User: I have two sequences, and I want to follow a series of changes to the second.
Target, a rhodanese domain-containing protein from Streblomastix strix, possibly one domain of it: MANCLWIEPEQLADWMKNSPNETIIIDVRDIDYQVRKIPGSKHIEYSEFPSQIEQLISDLQKLRPKPKRIVFHCMFCKQRGPSAAEYFYQKSQDASPNLNLDVCILNGGFNKWKIRFFKDENMFETIP
Starting binder, a nanobody: QVQLVESGGALVQPGGSLRLSCAASGFTLSDALVRWYRQAPGKEREWVAGMVPAFDYTSYEDSVKGRFTISRDDARNTVYLQMNSLKPEDTAVYYCNVIHDGEYWGQGTQVTVSS

In silico complex, binder last:
């Protein structure tokens, strides 16, 4: 119904462990993108997201093997993550070739990720 | 204590028009992601229209494009769905959906399009 799926940190961690080439993670934090991130995530600032959407779609179309899902998140996923995901979903519907991606939102954002995995350093990557 | 209250549902004849309202309380709409859904008897709830205010973007399901318009009035903290050229297949309970620190649904308003 909502065409974007809410997922929990545990589900994303499972995908990262068991299907590492199938999941694309987009971190849309702005000034709060500091210190640590989810390993392997790509950063596109929320304020820049509209100007970068066509490039993102183009890059995804070129990936081999084809990913199965794309996960958007911000710090808390109250607004920015969900808005980026909805915008991506709607813009990608007209892509040729079609991406056939499950569009997901990380429930609770990076904050919930930190709380869930605070003792596991493998669940974090340092931002340079 | 976010609340969404839909109103404006009615019985109308084919070709008629109706405006649904979704009044929000407990938060300010501002950049909230807003969507309208509908559910006909015996069918799954389906997306109808959406608004991403931060990106100045609206979108519509193909069958309503050109007939329905989503909008908002920030002063009234209210989202609208203007429905024109109504058809019997538009008969459904219409739901407002908002994402702002969680996902919230209204209780729905019944729209019936019948002769």
């Amino acid at each position: 119904m909502a065409n974007c799926l809410w997922i929990e940190p545990e589900q994303l961690a499972d995908w990262m462990k068991n299907s590492p080439n199938e999941t694309i993670i987009i971190d849309v934090r702005d000034i709060d993108y500091q210190v640590r991130k989810i390993p392997g995530s790509k950063h596109i600032e929320y304020s820049e997201f509209p100007s970068q959407i066509e490039q993102l779609i183009s890059d995804l179309q070129k990936l081999r093997p084809k990913p199965k899902r794309i996960v958007f998140h911000c710090m808390f996923c109250k607004q920015r993550g969900p808005s980026a995901a909805e915008y991506f979903y709607q813009k990608s519907q007209d892509a040729s070739p079609n991406l056939n991606l499950d569009v997901c939102i990380l429930n609770g954002g990076f904050n919930k990720w930190k709380i869930r995995f605070f003792k596991d350093e493998n669940m974090f990557e340092t931002i340079p | 204590q976010v609340q969404l209250v839909e109103s404006g549902g009615a019985l109308v004849q084919p070709g008629g028009s109706l405006r649904l309202s979704c009044a929000a309380s407990g938060f300010t709409l501002s950049d909230a992601l807003v969507r309208w859904y509908r559910q006909a008897p015996g069918k799954e709830r389906e997306w109808v229209a959406g608004m991403v205010p931060a990106f100045d973007y609206t979108s519509y399901e193909d069958s309503v494009k050109g007939r329905f318009t989503i909008s908002r009035d920030d002063a009234r903290n209210t989202v609208y769905l203007q429905m024109n050229s109504l058809k019997p297949e538009d008969t459904a309970v219409y739901y407002c959906n908002v994402i702002h620190d969680g996902e919230y649904w209204g209780q729905g308003t019944q729209v019936t399009v019948s002769s």
Where does the nanobody sit?

Reply: Against a helical surface of the target, including Y46, F49, P50, P82, E86, Y87, Q90 and K91, and a nearby loop with K78 and Q79. In the starting nanobody, F55 and Y57 in CDR2 cover much of the helical part. L33 in CDR1 and I99 in CDR3 meet P82, while D101 in CDR3 pairs with K78. Both the structures and the verdicts here are computed; nothing has been measured in a lab. Residues are counted straight along each chain, not by an antibody scheme.

User: The first step is Y57F. What does Y57 do beforehand?

Reply: This CDR2 residue lies against the target's Y87, Q90 and K91. Replacing it with phenylalanine is computed to be favorable, so Y57F is carried forward. F57 keeps Y87 and Q90 but loses the listed K91 contact. Y57 had no hydrogen bond listed here, so the likely gain is that a polar hydroxyl no longer has to be buried.

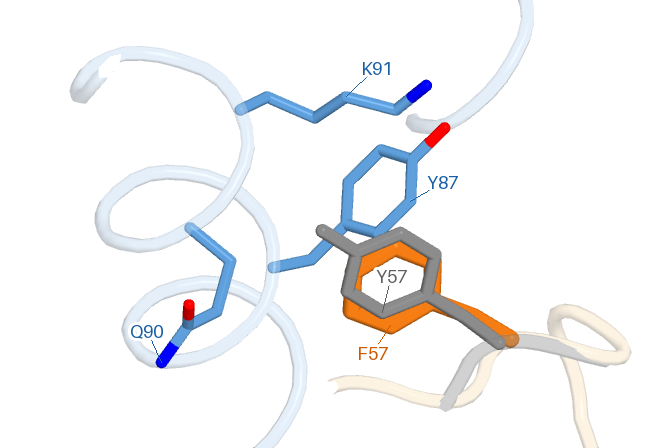
Y57F beside target residues Y87, Q90 and K91, with the old side chain gray, the new one orange and the target blue. Here and below, any dashes link polar atoms that lie close in one sampled model; only those that persist from model to model count as bonds in the text.

User: Next, F55W, also in CDR2. That swaps one aromatic residue for a larger one.

Reply: F55 rests on the target's Y46, F49, P50 and Y87. The change is computed to be unfavorable, and F55 stays. W55 keeps all four contacts and adds S83 and A84, but neighboring A54 loses Y46. Contact count alone doesn't explain the result; tryptophan's extra bulk may fit poorly.

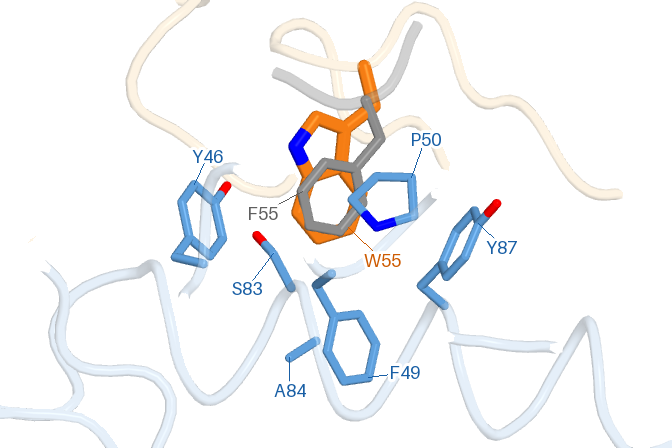
F55W beside target residues Y46, F49, P50, S83, A84 and Y87.

User: Now CDR3. What about I99L, when I99 touches only P82 on the target?

Reply: It is computed to be neither favorable nor unfavorable, about level with the best design so far, which keeps I99. L99 still meets only P82. The two side chains are similar in size and equally greasy, which probably accounts for the tie.

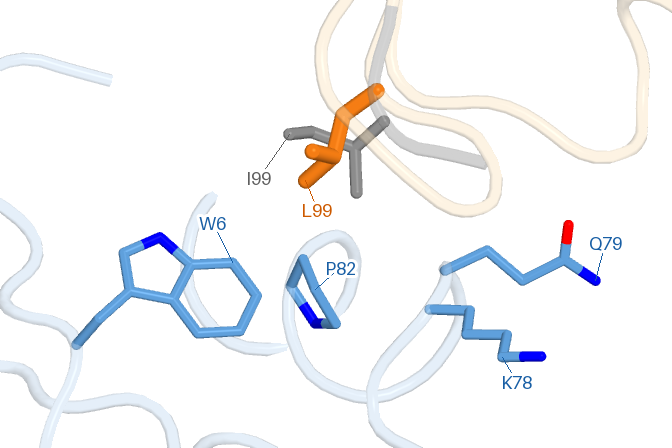
I99L beside target residues W6, K78, Q79 and P82.

User: And I99Y, at the same position?

Reply: Here the starting point is again I99 against P82. This version is computed to be favorable and becomes the best design so far. Y99 holds P82 and also reaches the target's W6. Elsewhere, L33 gains S83 and V52 gains E86. A larger aromatic side chain probably covers more of this surface than isoleucine or leucine can.

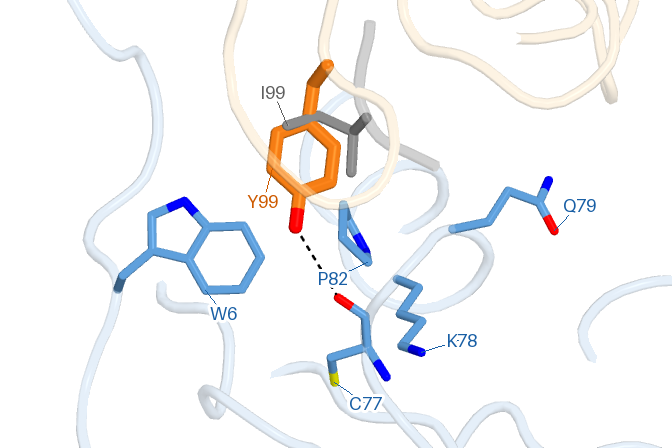
I99Y beside target residues W6, C77, K78, Q79 and P82.

User: With Y99 now touching W6 and P82, the next step is Y99Q. Does a polar side chain serve there?

Reply: Glutamine is computed to be unfavorable, so Y99 remains. Q99 keeps P82 but loses W6, and L33 loses both P82 and S83. A likely reason is that glutamine lacks the aromatic ring that suits W6.

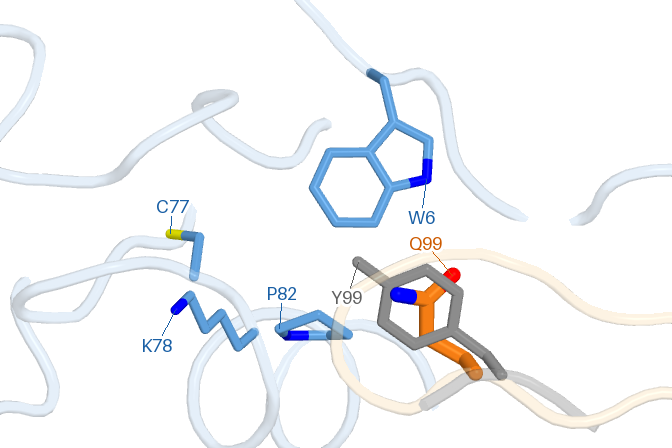
Y99Q beside target residues W6, C77, K78 and P82.

User: The next step joins two CDR2 changes, F55V+S59Q. What do the old residues hold?

Reply: F55 covers the target's Y46, F49, P50 and Y87, while S59 touches Q90. Together the changes are computed to be strongly unfavorable and are dropped. The model no longer places the nanobody reliably, so there are no new contacts to read. The pair alone can't say which change does the harm.

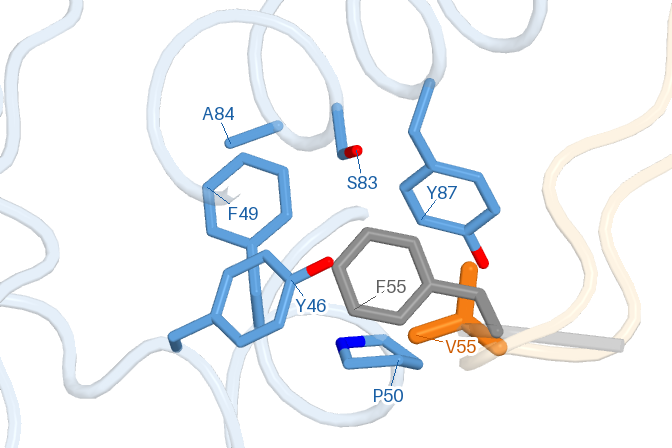
F55V, laid onto the earlier design's pose, beside target residues Y46, F49, P50, S83, A84 and Y87.

User: Another pair: R35K+F57R. R35 is in CDR1 and F57 in CDR2.

Reply: R35 makes only light contact with the target's E86; F57 lies on Y87, Q90 and K91. This pair, too, is computed to be strongly unfavorable, and neither change is kept. Again no dependable placement emerges. R57 would bring positive charge close to K91, a plausible source of repulsion, but the two effects aren't separated.

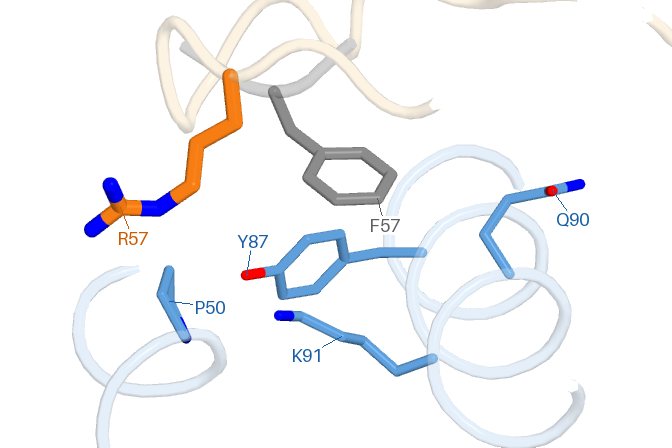
F57R beside target residues P50, Y87, Q90 and K91.

User: Back to CDR3 with Y99S. It trades the tyrosine on W6 and P82 for a very small side chain.

Reply: That is computed to be strongly unfavorable, a heavier loss than with glutamine, and Y99 stays. S99 only grazes K78 and P82, W6 is left uncontacted, and L33 loses S83. Serine is probably too small to cover this patch.

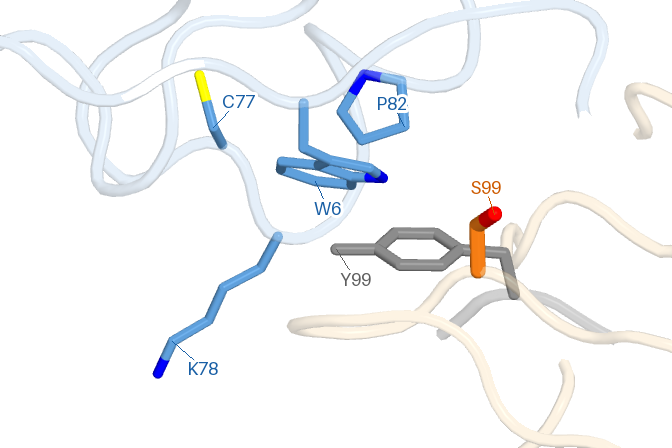
Y99S beside target residues W6, C77, K78 and P82.

User: What about R35H on its own? R35 has just that light contact with E86.

Reply: It is computed to be unfavorable, so R35 is retained. H35 lightly touches both M1 and E86 of the target. Such slight contacts explain little, though arginine's more dependable positive charge may suit the acidic E86 better.

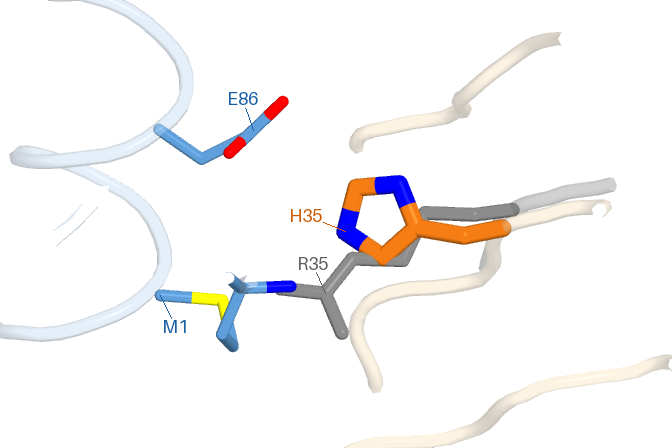
R35H beside target residues M1 and E86.

User: Now F55V alone, without the change at S59. F55 still covers Y46, F49, P50 and Y87.

Reply: Alone, it is computed to be strongly unfavorable, and F55 is kept. The model again finds no trustworthy placement. So F55V is enough to cause a large loss by itself, while S59Q remains unjudged. Valine is smaller and has no aromatic ring, so it probably leaves much of this greasy patch uncovered.

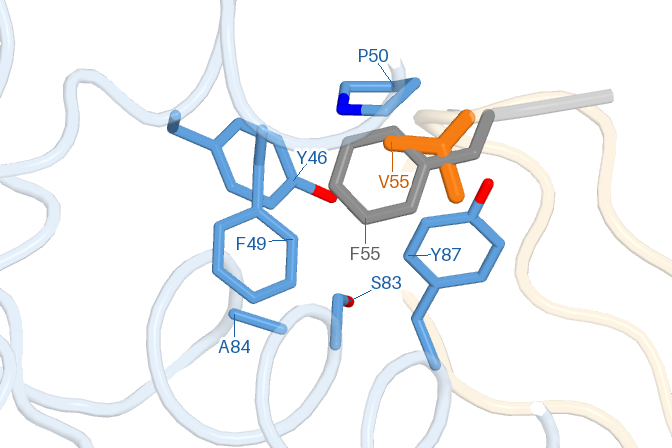
F55V beside target residues Y46, F49, P50, S83, A84 and Y87.

User: Then S59A, which removes the hydroxyl from the residue touching Q90?

Reply: The prediction barely moves: S59A is computed to be about neutral, and the best design so far keeps S59. A59 still touches Q90. The serine hydroxyl had no listed hydrogen bond to the target, so losing it probably costs little.

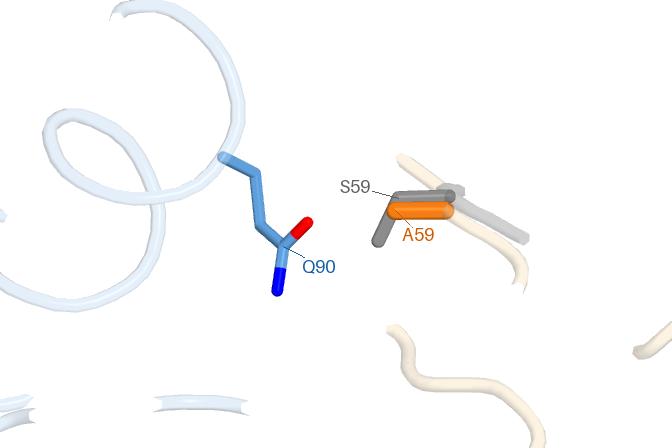
S59A beside target residue Q90.

User: F55I puts a bulkier aliphatic side chain than valine over Y46, F49, P50 and Y87. How does it fare?

Reply: It is computed to be strongly unfavorable, and F55 stays once more. No reliable placement is found here either. Isoleucine is greasy but not aromatic, which suggests that greasiness alone isn't enough at this position.

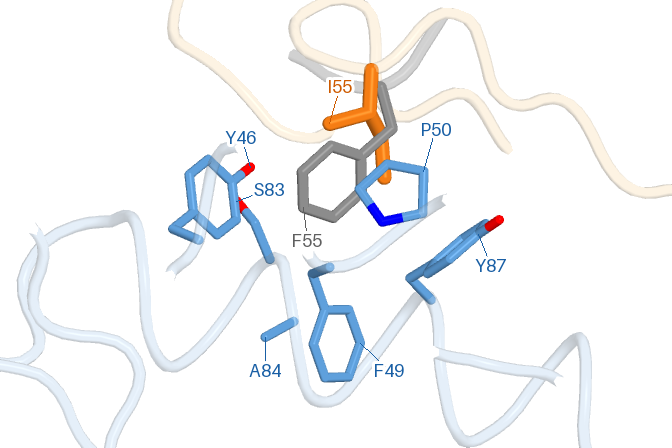
F55I beside target residues Y46, F49, P50, S83, A84 and Y87.

User: Over in CDR1, L33 now touches P82, S83 and E86. The step is L33G.

Reply: Removing that side chain is computed to be strongly unfavorable, so L33 remains. G33 only brushes Q79. R35 gains contact with E86, but V52 loses S83 and D101 loses its salt bridge with K78. Glycine has no side chain to fill the space leucine occupied, the likely root of the loss.

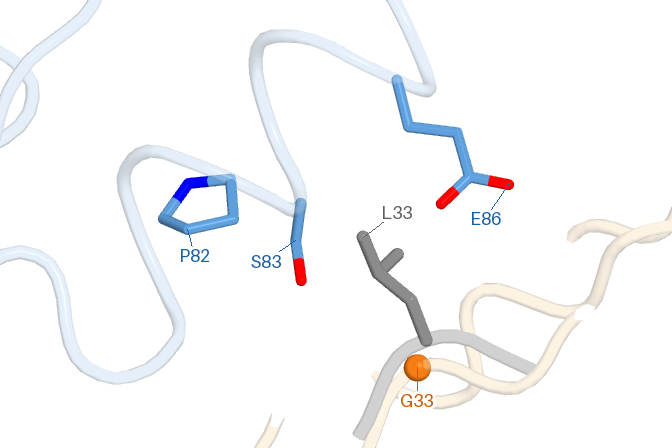
L33G beside target residues P82, S83 and E86.

User: The next step is a pair, V52I+H100K. V52 is in CDR2 and H100 in CDR3.

Reply: V52 touches the target's S83 and E86; H100 has no steady contact. Together they are computed to be favorable, and both are carried into the best design so far. I52 meets E86 and Y87, while K100 only grazes Q79. Y99 now hydrogen-bonds through its side chain to K78's backbone and through its own backbone to Q79. D31's backbone also bonds to Q79, although D101 loses its salt bridge with K78. Isoleucine's extra size may help against Y87, but the credit can't be divided between the two changes.

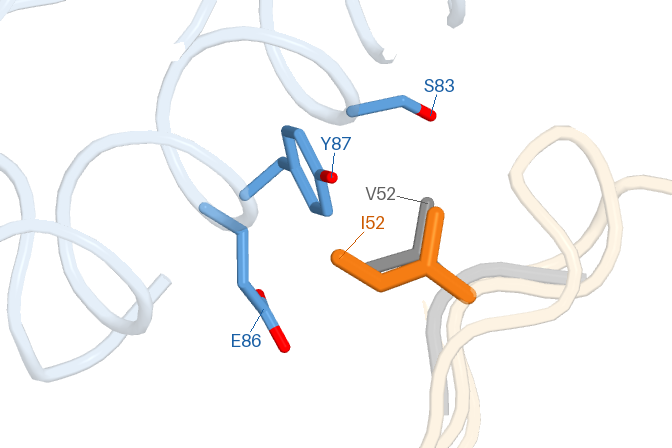
V52I beside target residues S83, E86 and Y87.

User: With that new background, F55W comes up again. F55 now touches Y46, F49, P50, A84 and Y87.

Reply: This time it is computed to be strongly unfavorable, and F55 stays. W55 keeps those contacts and adds S83. Around it, L33 loses S83, I52 trades E86 for S83, and R35 loses a salt bridge with E86, while D101 regains its own with K78. The larger ring may be disturbing its neighbors.

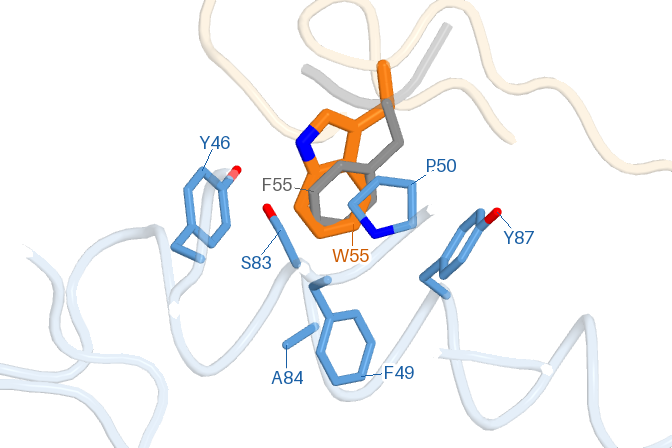
F55W beside target residues Y46, F49, P50, S83, A84 and Y87.

User: And L33T, when L33 is touching M1, S83 and E86?

Reply: Threonine is computed to be unfavorable, so L33 is kept. T33 gains a hydrogen bond to S83 but loses the packing against M1 and E86. That one polar contact probably doesn't replace leucine's greasy bulk.

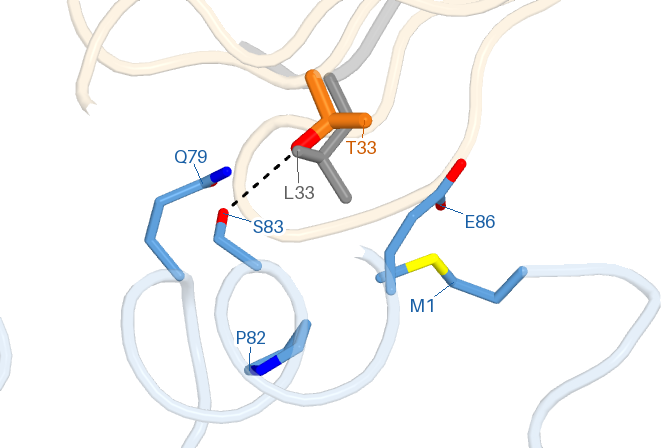
L33T beside target residues M1, Q79, P82, S83 and E86.

User: Which design is best overall, then?

Reply: The one carrying Y57F, I99Y, V52I and H100K. It is computed to be strongly favorable compared with the start, though its modelled interface earns only moderate confidence.
Best design: QVQLVESGGALVQPGGSLRLSCAASGFTLSDALVRWYRQAPGKEREWVAGMIPAFDFTSYEDSVKGRFTISRDDARNTVYLQMNSLKPEDTAVYYCNVYKDGEYWGQGTQVTVSS

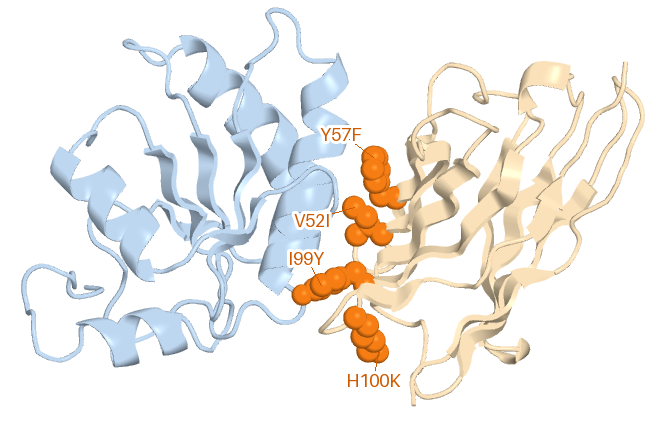
The whole final complex, with the target pale blue, the binder pale orange, and the side chains that differ from the start as orange spheres.

User: What does this target want from a binder?

Reply: The predictions favor aromatic side chains at two main positions. At 55, phenylalanine suits the patch formed by Y46, F49, P50 and Y87: valine and isoleucine lose heavily, and tryptophan loses in both backgrounds. At 99, tyrosine does best beside W6 and P82. Isoleucine and leucine tie below it, glutamine also falls short of it, and serine does far worse.

Position 57 favors phenylalanine over tyrosine near Y87 and Q90. Avoiding arginine near K91 is sensible, but it was tried only alongside R35K. Position 33 wants leucine's greasy bulk, not glycine or threonine. At 35, arginine is preferred to histidine near the acidic E86, and lysine is unresolved.

Position 59 tolerates serine or alanine against Q90; glutamine was never tried there alone. I52 and K100 are worth keeping as a pair, since their separate effects are unknown. D101 sits near K78, but no change tests how much it matters.

The broad lesson is to cover the greasy helical patch with side chains of the right size, and to avoid both shrinking them and assuming that more contacts mean stronger predicted binding.